# Fitting an antibody to a mixed polar and greasy surface on an aphid ZAD domain

An exposed leucine is best covered by another nonpolar group, while a charged side chain pays heavily for losing its water unless it finds a polar partner. A site that puts both kinds side by side asks a binder to meet both demands within a small space. The site considered here, on a ZAD domain-containing protein from Aphis, posed that problem across loops and helices.

Target sequence: MSFRVDFRNLCRICLTEEIDLVDILTLGNSTEKWIQDIKAYYDVQIRFNEVKSTKLCLLCLGRIKTWRKDKVKATNNQVVIDFLDTKVQEQLPYHRFNVNED

The binder was an antibody Fv, with heavy (HC) and light (LC) variable domains numbered sequentially along each chain.

Starting design: VH: EVQLVESGGGLVQPGGSLRLSCAASGFTSSNDPMSWVRQAPGKGLEWVATIGKSTSSTYYLDSVKGRFTISRDSSKNTLYLQMNSLRAEDTAVYYCAPRHNQGDGYWGQGTLVTVSS VL: DIQMTQSPSSLSASVGDRVTITCKASQNNEGSTAWYQQKPGKAPKTLIYLADYLATGVPSRFSGSGSGTDFTLTISSLQPEDFATYFCLQAHGPQYTFGQGTKVEIK

Predicted starting complex, target first:
């Protein structure tokens, strides 16, 4: 006995059946980046022409969008942290070993 | 180029019925969700109904629920809207619309439905 | 249902101006927002989907932004052919709601 499940209409991540599922393969120039980010965030590999769902629901997509923004924020803040660290090193005599080489 | 062509509009009395059709031309079949959107004369846009890949996945504007039925025939690449118990406030141009989360679809030109005595 | 409040209802601007139209959803819609352009007597045309994706064939002077509840359509340098009415759509189903529209007049 078998029952019918259309795996292509499920969110690849959370298995929800929603009409608002976004097919990653229809995002044009953004498809490659999304495939990479889905792999990086969820450890799920989406492939062209596979039988499995290539779709994500809005919530699962949204978590990646938030993660992308957080990564950019963190990266930018490392520039600030590095600058502040430089200022602290310039104020401490015991930590000024050839740091300022101009 | 893909075109969507609506048909089946016309003049009908209150309480009457019409069936709208939307046919895709120059296009290979797609099971993507499709929708009907209407616009009353001089008014804004109103989302009416959506059908997903499964014909059991249908969604309706509350004011048309129970009166309108969205369906499709995938073998003909045709979307339908069966409209029953029509009211004057259903008077509008009815468009078939591509899915909202995709950027390569085109809207049809619309078909006018007038509900009047 | 998620309500969609669009503003302004109309605006006048000159060719070359930067134009900004806003929509506010009554609750978080996970970025499921689209923007449409409609010229008098014509069918709507998709401009933006998923809040910030540019639809095929749409000029790059159009952009979308926003997340959560606040969404913006921007025209970076208004052109004469951009005279139209613009609609946002709350598209996090099962109910979909258009904003009331913004009429953009050139002058």
């Amino acid at each position: 006995m078998s029952f019918r499940v259309d795996f292509r209409n499920l969110c690849r991540i959370c298995l929800t059946e929603e009409i608002d599922l976004v097919d990653i393969l229809t995002l044009g120039n953004s498809t490659e980046k999304w495939i990479q980010d889905i792999k990086a965030y969820y450890d799920v590999q989406i492939r062209f022409n596979e039988v499995k769902s290539t779709k994500l629901c809005l919530l699962c997509l949204g978590r990646i969008k938030t993660w992308r923004k957080d990564k950019v924020k963190a990266t930018n803040n490392q520039v600030v942290i590095d600058f502040l660290d430089t200022k602290v090193q310039e104020q401490l005599p015991y930590h000024r070993f050839n740091v300022n080489e101009d | 180029e893909v075109q969507l062509v609506e048909s089946g509009g016309g003049l009908v009395q209150p309480g009457g019925s019409l069936r709208l059709s939307c046919a895709a031309s120059g296009f290979t079949s797609s099971n993507d969700p499709m929708s009907w959107v209407r616009q009353a004369p001089g008014k804004g846009l109103e989302w009416v109904a959506t059908i997903g890949k499964s014909t059991s996945s249908t969604y309706y504007l509350d004011s048309v629920k129970g009166r309108f039925t969205i369906s499709r025939d995938s073998s003909k690449n045709t979307l339908y809207l069966q409209m029953n118990s029509l009211r004057a406030e259903d008077t509008a141009v009815y468009y078939c619309a591509p899915r909202h989360n995709q950027g390569d679809g085109y809207w049809g030109q619309g078909t006018l439905v007038t509900v009047s005595s | 249902d998620i309500q969609m409040t669009q503003s302004p209802s109309s605006l006048s601007a000159s060719v070359g101006d930067r134009v900004t139209i806003t929509c506010k959803a009554s609750q978080n819609n996970e970025g499921s927002t689209a923007w449409y352009q409609q010229k008098p007597g014509k069918a709507p045309k998709t401009l933006i989907y998923l809040a910030d994706y540019l639809a095929t064939g749409v000029p790059s002077r159009f952009s979308g932004s926003g997340s959560g509840t606040d969404f913006t359509l921007t025209i970076s340098s208004l052109q004469p052919e951009d005279f139209a009415t613009y609609f946002c759509l709350q598209a996090h189903g099962p109910q979909y709601t258009f904003g009331q529209g913004t009429k953009v007049e050139i002058k």

All structures were computed, and every effect on binding was estimated from those models rather than measured.

At the start, HC Pro33, Thr50 and Tyr59 gathered around the target's loop residue Ile19, while both CDR3 loops hydrogen-bonded to its neighbour Asp20. The light chain also reached the target's helices at Ser30, Trp34, Leu58, Leu59 and Lys69. Each variant was built on, and compared with, the best design up to that point, called the template. Below, binder residues carry HC or LC, and all other residues belong to the target.

## HC K53Y/R99L

With HC K53Y/R99L, the predicted complex strengthened. In CDR-H2, HC Lys53 had rested on Asn9, close to the like charge of Lys55. The tyrosine kept Asn9 and also packed against Ile19, Leu21 and Lys55. In CDR-H3, HC Arg99 had hydrogen-bonded to the Leu21 backbone, whereas the leucine found no lasting partner. Elsewhere, LC His92 gained a hydrogen bond to Asp20.

Exchanging a repelled charge for a broad aromatic surface was a plausible source of the gain, although the mutations were not tested separately. This variant became the template.

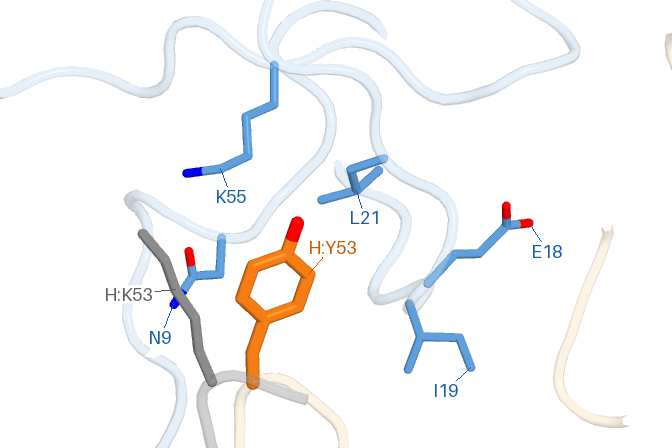
HC K53Y beside target Asn9, Glu18, Ile19, Leu21 and Lys55, with the old side chain gray, the new one orange and the target's residues blue. In every panel, a dashed line is a polar contact in that particular model; the description keeps to bonds found in a majority of the models.

## HC G52L and LC Y53R

The model indicated that HC G52L with LC Y53R probably lowered affinity sharply. HC Gly52 in CDR-H2 had only grazed Ile19, while LC Tyr53 in CDR-L2 had packed on Ser30 and hydrogen-bonded to Trp34. The variant could not be placed reliably on the target, so its contacts offered no explanation. Leucine may have been too bulky for a glycine position, or arginine unwelcome near Lys65 and Arg68. The template was retained.

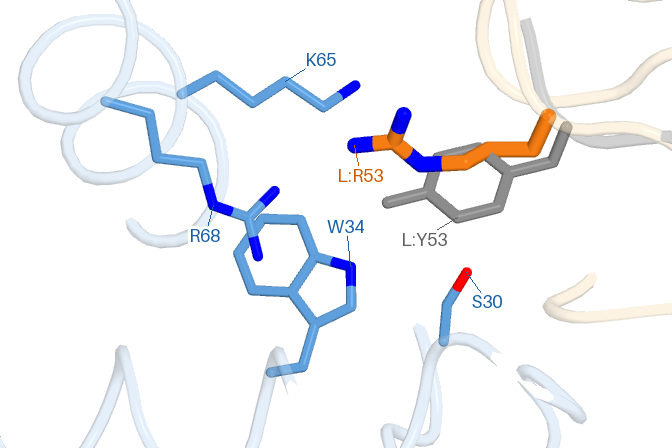
LC Y53R, with the variant laid onto the earlier design's pose, shown with target Ser30, Trp34, Lys65 and Arg68.

## LC Y49K/Y53Q

Set against the template, LC Y49K/Y53Q was predicted to underperform. The framework residue LC Tyr49 had packed on Leu27, but lysine merely brushed Thr26. LC Gln53 hydrogen-bonded to both Ser30 and Trp34 and packed on the latter, while HC Tyr53 lost its contact with Lys55. The added hydrogen bonding apparently did not make up for the lost packing, and the pair was dropped.

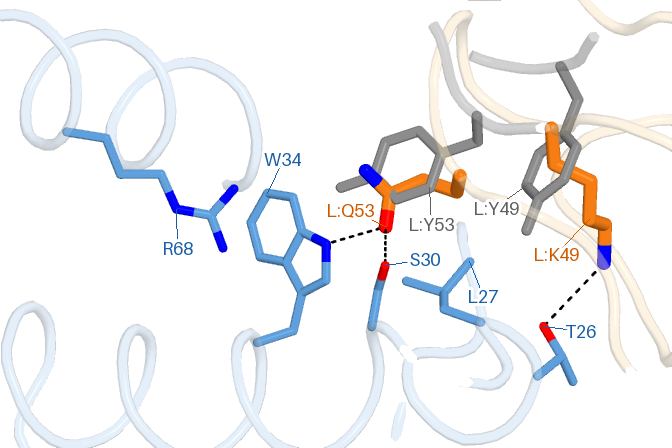
LC Y49K/Y53Q with target Thr26, Leu27, Ser30, Trp34 and Arg68.

## HC Y53R and LC E30N

The predicted binding outcome for HC Y53R with LC E30N was a loss relative to the template. HC Arg53 kept Asn9 and hydrogen-bonded to the Leu21 backbone, but gave up the tyrosine's packing on Ile19, Leu21 and Lys55. It also put a positive charge back beside Lys55. In CDR-L1, LC Asn30 lay against Leu58 as the glutamate had. The heavy-chain mutation was therefore the likelier cause, and neither was kept.

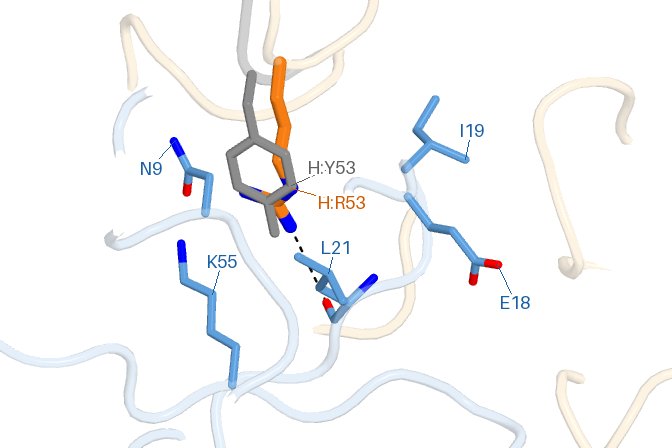
HC Y53R among target Asn9, Glu18, Ile19, Leu21 and Lys55.

## LC E30D/Y53H

Owing to LC E30D/Y53H, the modelled complex weakened. The shorter LC Asp30 scarcely reached Leu58, and LC His53 preserved the hydrogen bond to Trp34 but no longer packed on Ser30. A salt bridge appeared between HC Asp32 and Lys55, yet it did not rescue the variant. Both smaller side chains seemed to leave target surface uncovered, and the template stood.

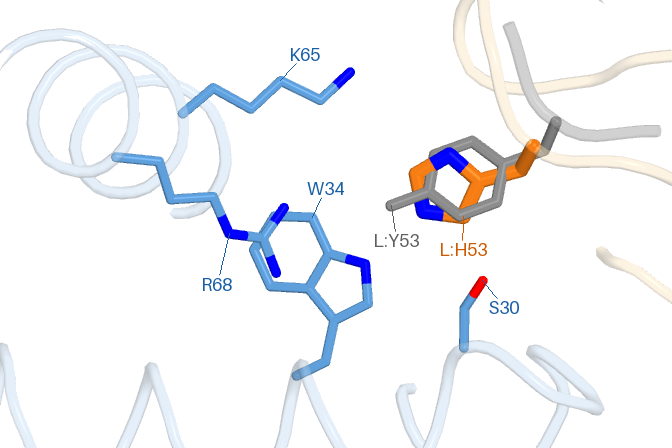
LC Y53H with target Ser30, Trp34, Lys65 and Arg68.

## HC P33F/N101V

According to the model, HC P33F/N101V probably cost a great deal of affinity. In the template, HC Pro33 in CDR-H1 packed on Ile19, and HC Asn101 in CDR-H3 on Val22. No trustworthy pose emerged for the variant, leaving the cause unresolved. Replacing a compact, rigid proline with phenylalanine could have crowded Ile19, but the valine could also have disturbed its own loop. Both were discarded.

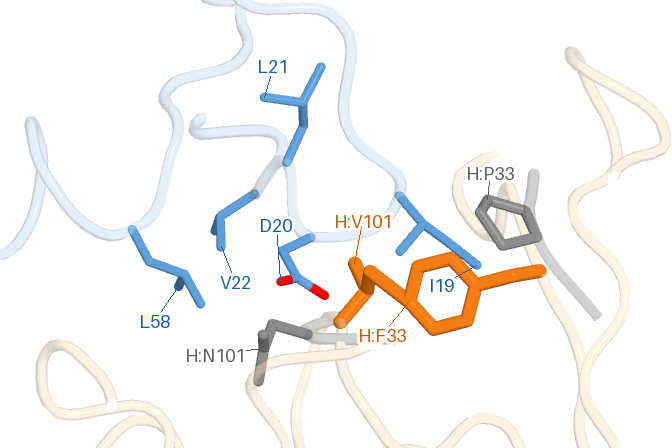
HC P33F/N101V with target Ile19, Asp20, Leu21, Val22 and Leu58.

## HC Q102F

HC Q102F was predicted to fall short of the template. At this CDR-H3 position, glutamine and phenylalanine alike made only glancing contact with Thr26, so the ring found little to cover. LC Leu50 gained a backbone hydrogen bond to Lys65. These contacts did not account for the loss, and the glutamine stayed.

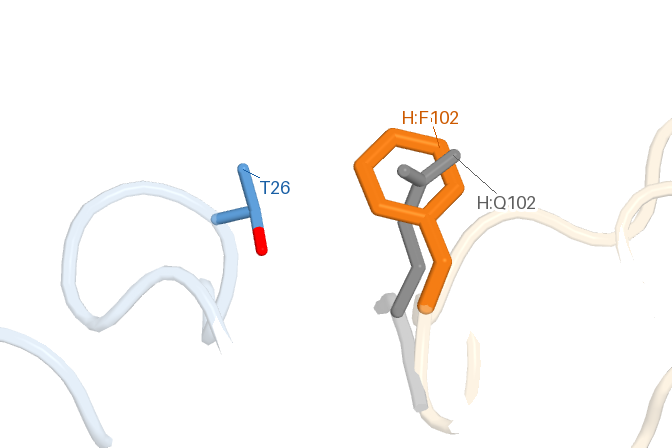
HC Q102F near target Thr26.

## LC Y53I

Measured against the template in the model, the outcome for LC Y53I was a predicted gain. The isoleucine gave up the tyrosine's contact with Ser30 and its hydrogen bond to Trp34, and packed on Leu27 instead. The backbone hydrogen bond from LC Leu50 to Lys65 appeared here too.

This single mutation showed that the Trp34 hydrogen bond was dispensable in the model. Nonpolar contact with Leu27 seemed to be worth more, which fitted the earlier glutamine and histidine variants: both had kept that bond without improving. LC Ile53 entered the template.

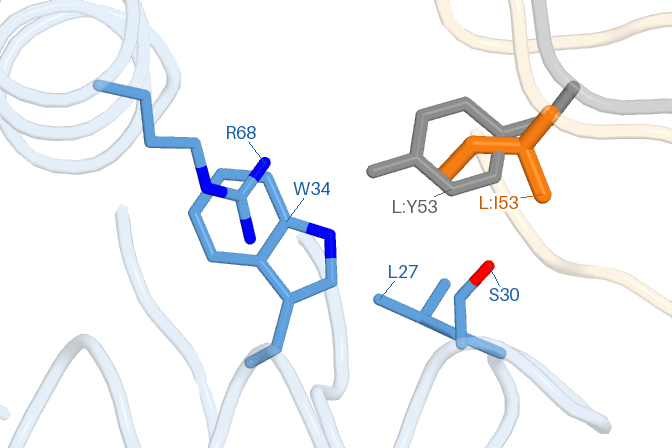
LC Y53I with target Leu27, Ser30, Trp34 and Arg68.

## LC E30I/H92K

As a result of LC E30I/H92K, the computed complex grew stronger. LC Glu30 had packed on Leu58, and the isoleucine covered both Leu58 and Leu59. In CDR-L3, LC Lys92 kept the histidine's contact with Leu58 but lost its hydrogen bond to Asp20. HC Asp32 formed a salt bridge with Lys55.

A hydrocarbon side chain should suit exposed leucines better than a carboxylate, which is costly to strip of water. The lysine may also have contributed, however, so the credit belonged to the pair. Both were carried forward.

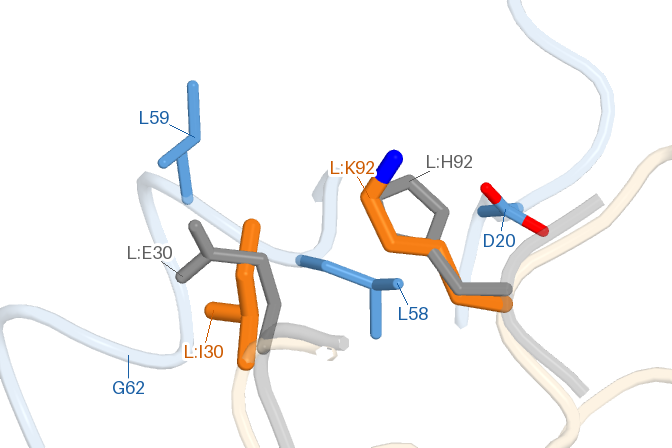
LC E30I/H92K with target Asp20, Leu58, Leu59 and Gly62.

## LC I30T/I53V

By the model's estimate, LC I30T/I53V probably reduced affinity. LC Thr30 still met Leu58 and Leu59, though with a smaller and partly polar side chain. LC Ile53 packed on both Leu27 and Ser30 in this template, whereas valine, one carbon shorter, lost Leu27 and hardly reached Ser30. Reach thus appeared to matter as well as hydrophobicity, and both isoleucines were retained.

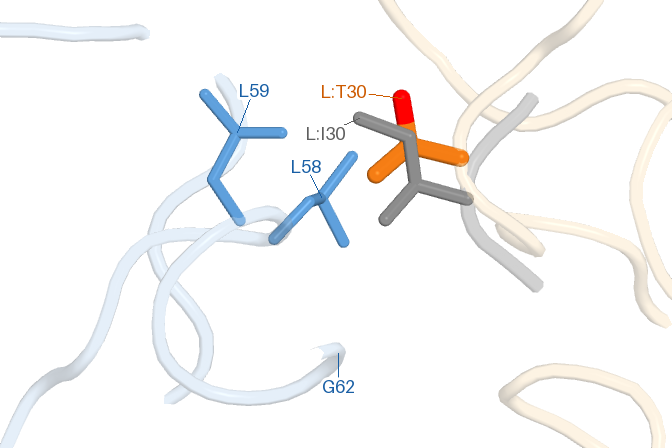
LC I30T with target Leu58, Leu59 and Gly62.

## HC S56R

HC S56R was predicted to roughly match the template. Neither serine nor arginine at this CDR-H2 position made persistent contact with the target. The new charge presumably stayed in solvent, and the mutation was not adopted.

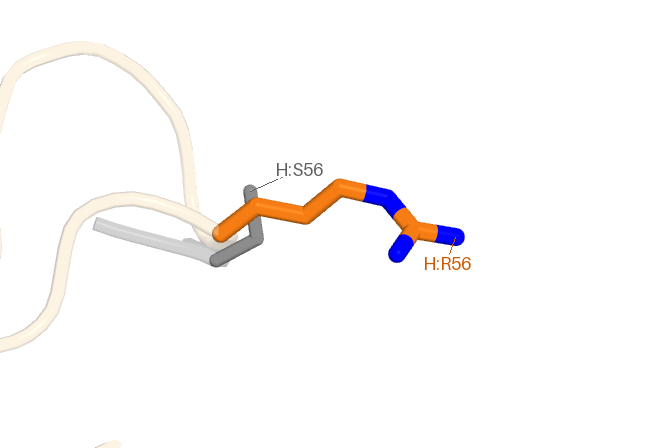
HC S56R, with no target residue close enough to be drawn.

## HC D32F and LC G93Q

For HC D32F with LC G93Q, the expected result was a loss of binding. In CDR-H1, HC Phe32 exchanged the salt bridge to Lys55 for packing on Thr26. In CDR-L3, LC Gln93 kept the glycine's backbone hydrogen bond to Asp20 and added packing on Ile19 and Asp20, but HC Tyr53 lost Ile19. Either the missing ion pair or crowding around Ile19 could have been responsible. The template was unchanged.

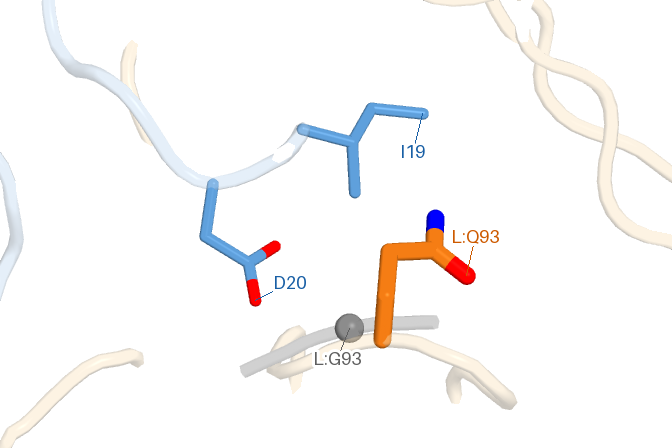
LC G93Q beside target Ile19 and Asp20.

## HC Q102F and LC S32G

With HC Q102F and LC S32G together, the predicted complex weakened. This time HC Phe102 moved from the edge of Thr26 to pack on Leu21 and Val22. In CDR-L1, however, LC Ser32 had packed on Leu58, and glycine all but lost that contact. Uncovering Leu58 may have outweighed anything the ring offered, and the pair was set aside.

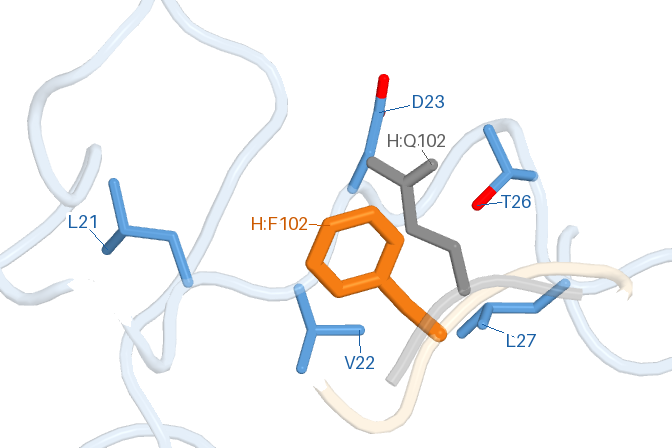
HC Q102F with target Leu21, Val22, Asp23, Thr26 and Leu27.

## LC G93E

The model suggested that LC G93E probably lowered affinity severely. The backbone hydrogen bond from LC Gly93 to Asp20 disappeared, and the glutamate made no stable contact in its place. HC Asp32 also lost its salt bridge with Lys55, although HC Tyr53 regained packing there. Since the similarly sized but neutral glutamine had preserved the Asp20 bond, repulsion between carboxylates was a likelier explanation than bulk alone. The glycine was kept.

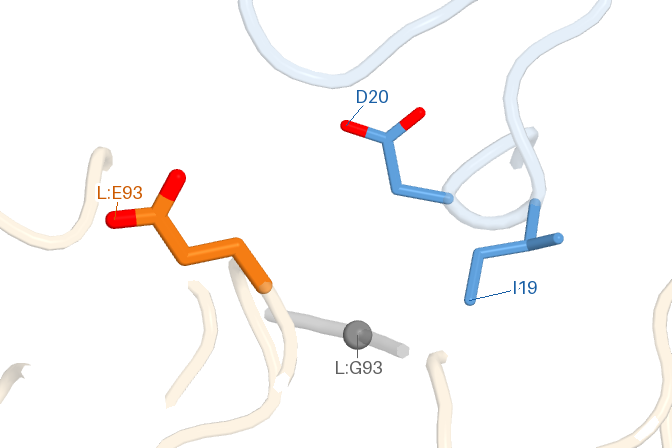
LC G93E beside target Ile19 and Asp20.

## HC Q102F on the updated template

Introduced alone into the current template, HC Q102F was predicted to perform about as well as it. The ring again only skimmed Thr26, while HC Gly103 gained a backbone hydrogen bond to that residue. The same mutation had been unfavorable in an earlier background, so its effect seemed to depend on context. It was not carried forward.

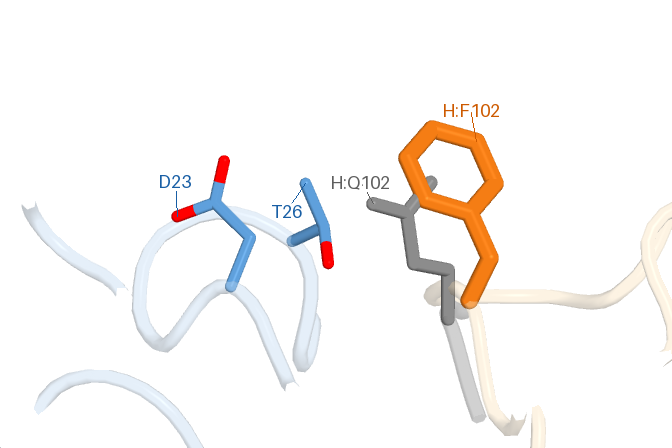
HC Q102F near target Asp23 and Thr26.

## LC I30M/G31Y

The predicted outcome for LC I30M/G31Y was a wash. LC Gly31 in CDR-L1 had only just reached Lys65. The tyrosine packed on Leu58, Leu61, Gly62 and Lys65 and hydrogen-bonded to the backbones of Leu58 and Gly62. Meanwhile, LC Met30 kept Leu58 but lost Leu59, and LC Ile53 lost Leu27. The gains and losses may have cancelled, and the template remained in place.

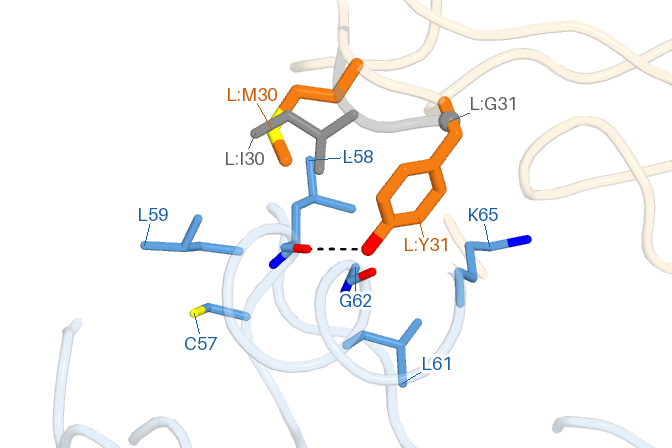
LC I30M/G31Y with target Cys57, Leu58, Leu59, Leu61, Gly62 and Lys65.

## The resulting design

The best design carried HC K53Y/R99L and LC E30I/Y53I/H92K. It was predicted to bind far better than the start, although its modelled interface was only moderately confident.

Final design: VH: EVQLVESGGGLVQPGGSLRLSCAASGFTSSNDPMSWVRQAPGKGLEWVATIGYSTSSTYYLDSVKGRFTISRDSSKNTLYLQMNSLRAEDTAVYYCAPLHNQGDGYWGQGTLVTVSS VL: DIQMTQSPSSLSASVGDRVTITCKASQNNIGSTAWYQQKPGKAPKTLIYLADILATGVPSRFSGSGSGTDFTLTISSLQPEDFATYFCLQAKGPQYTFGQGTKVEIK

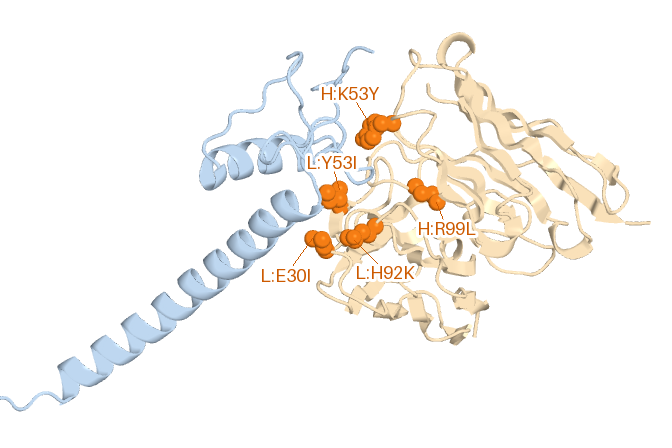
The whole final complex, with the target pale blue, the binder pale orange and the side chains that differ from the start as orange spheres.

## What this target wants from a binder

The predictions favored nonpolar cover for the target's exposed aliphatic residues. HC Tyr53 supplied an uncharged ring over Asn9, Ile19 and Leu21, with HC Pro33 and Tyr59 also enclosing Ile19. LC Tyr49 and Ile53 covered Leu27, and LC Leu50 covered Val22. LC Ile30 spanned Leu58 and Leu59, supported at Leu58 by LC Ser32 and Lys92. Isoleucine was the favored side chain at both LC 30 and LC 53, though only the latter was tested alone.

Polar anchors accompanied this packing. HC Asp32 paired with Lys55, LC Ser67 hydrogen-bonded to Lys69, and the backbones of LC Leu50 and Gly93 bonded to Lys65 and Asp20, respectively.

The predictions argued most clearly against an acid at LC 93. With less certainty, because the mutations came in pairs, they disfavored a positive charge at HC 53, smaller side chains at LC 30 and LC 32, polar or shorter replacements for LC Ile53, and bulk at HC 33 or HC 52. Larger side chains at HC 56 and HC 102 brought no predicted benefit.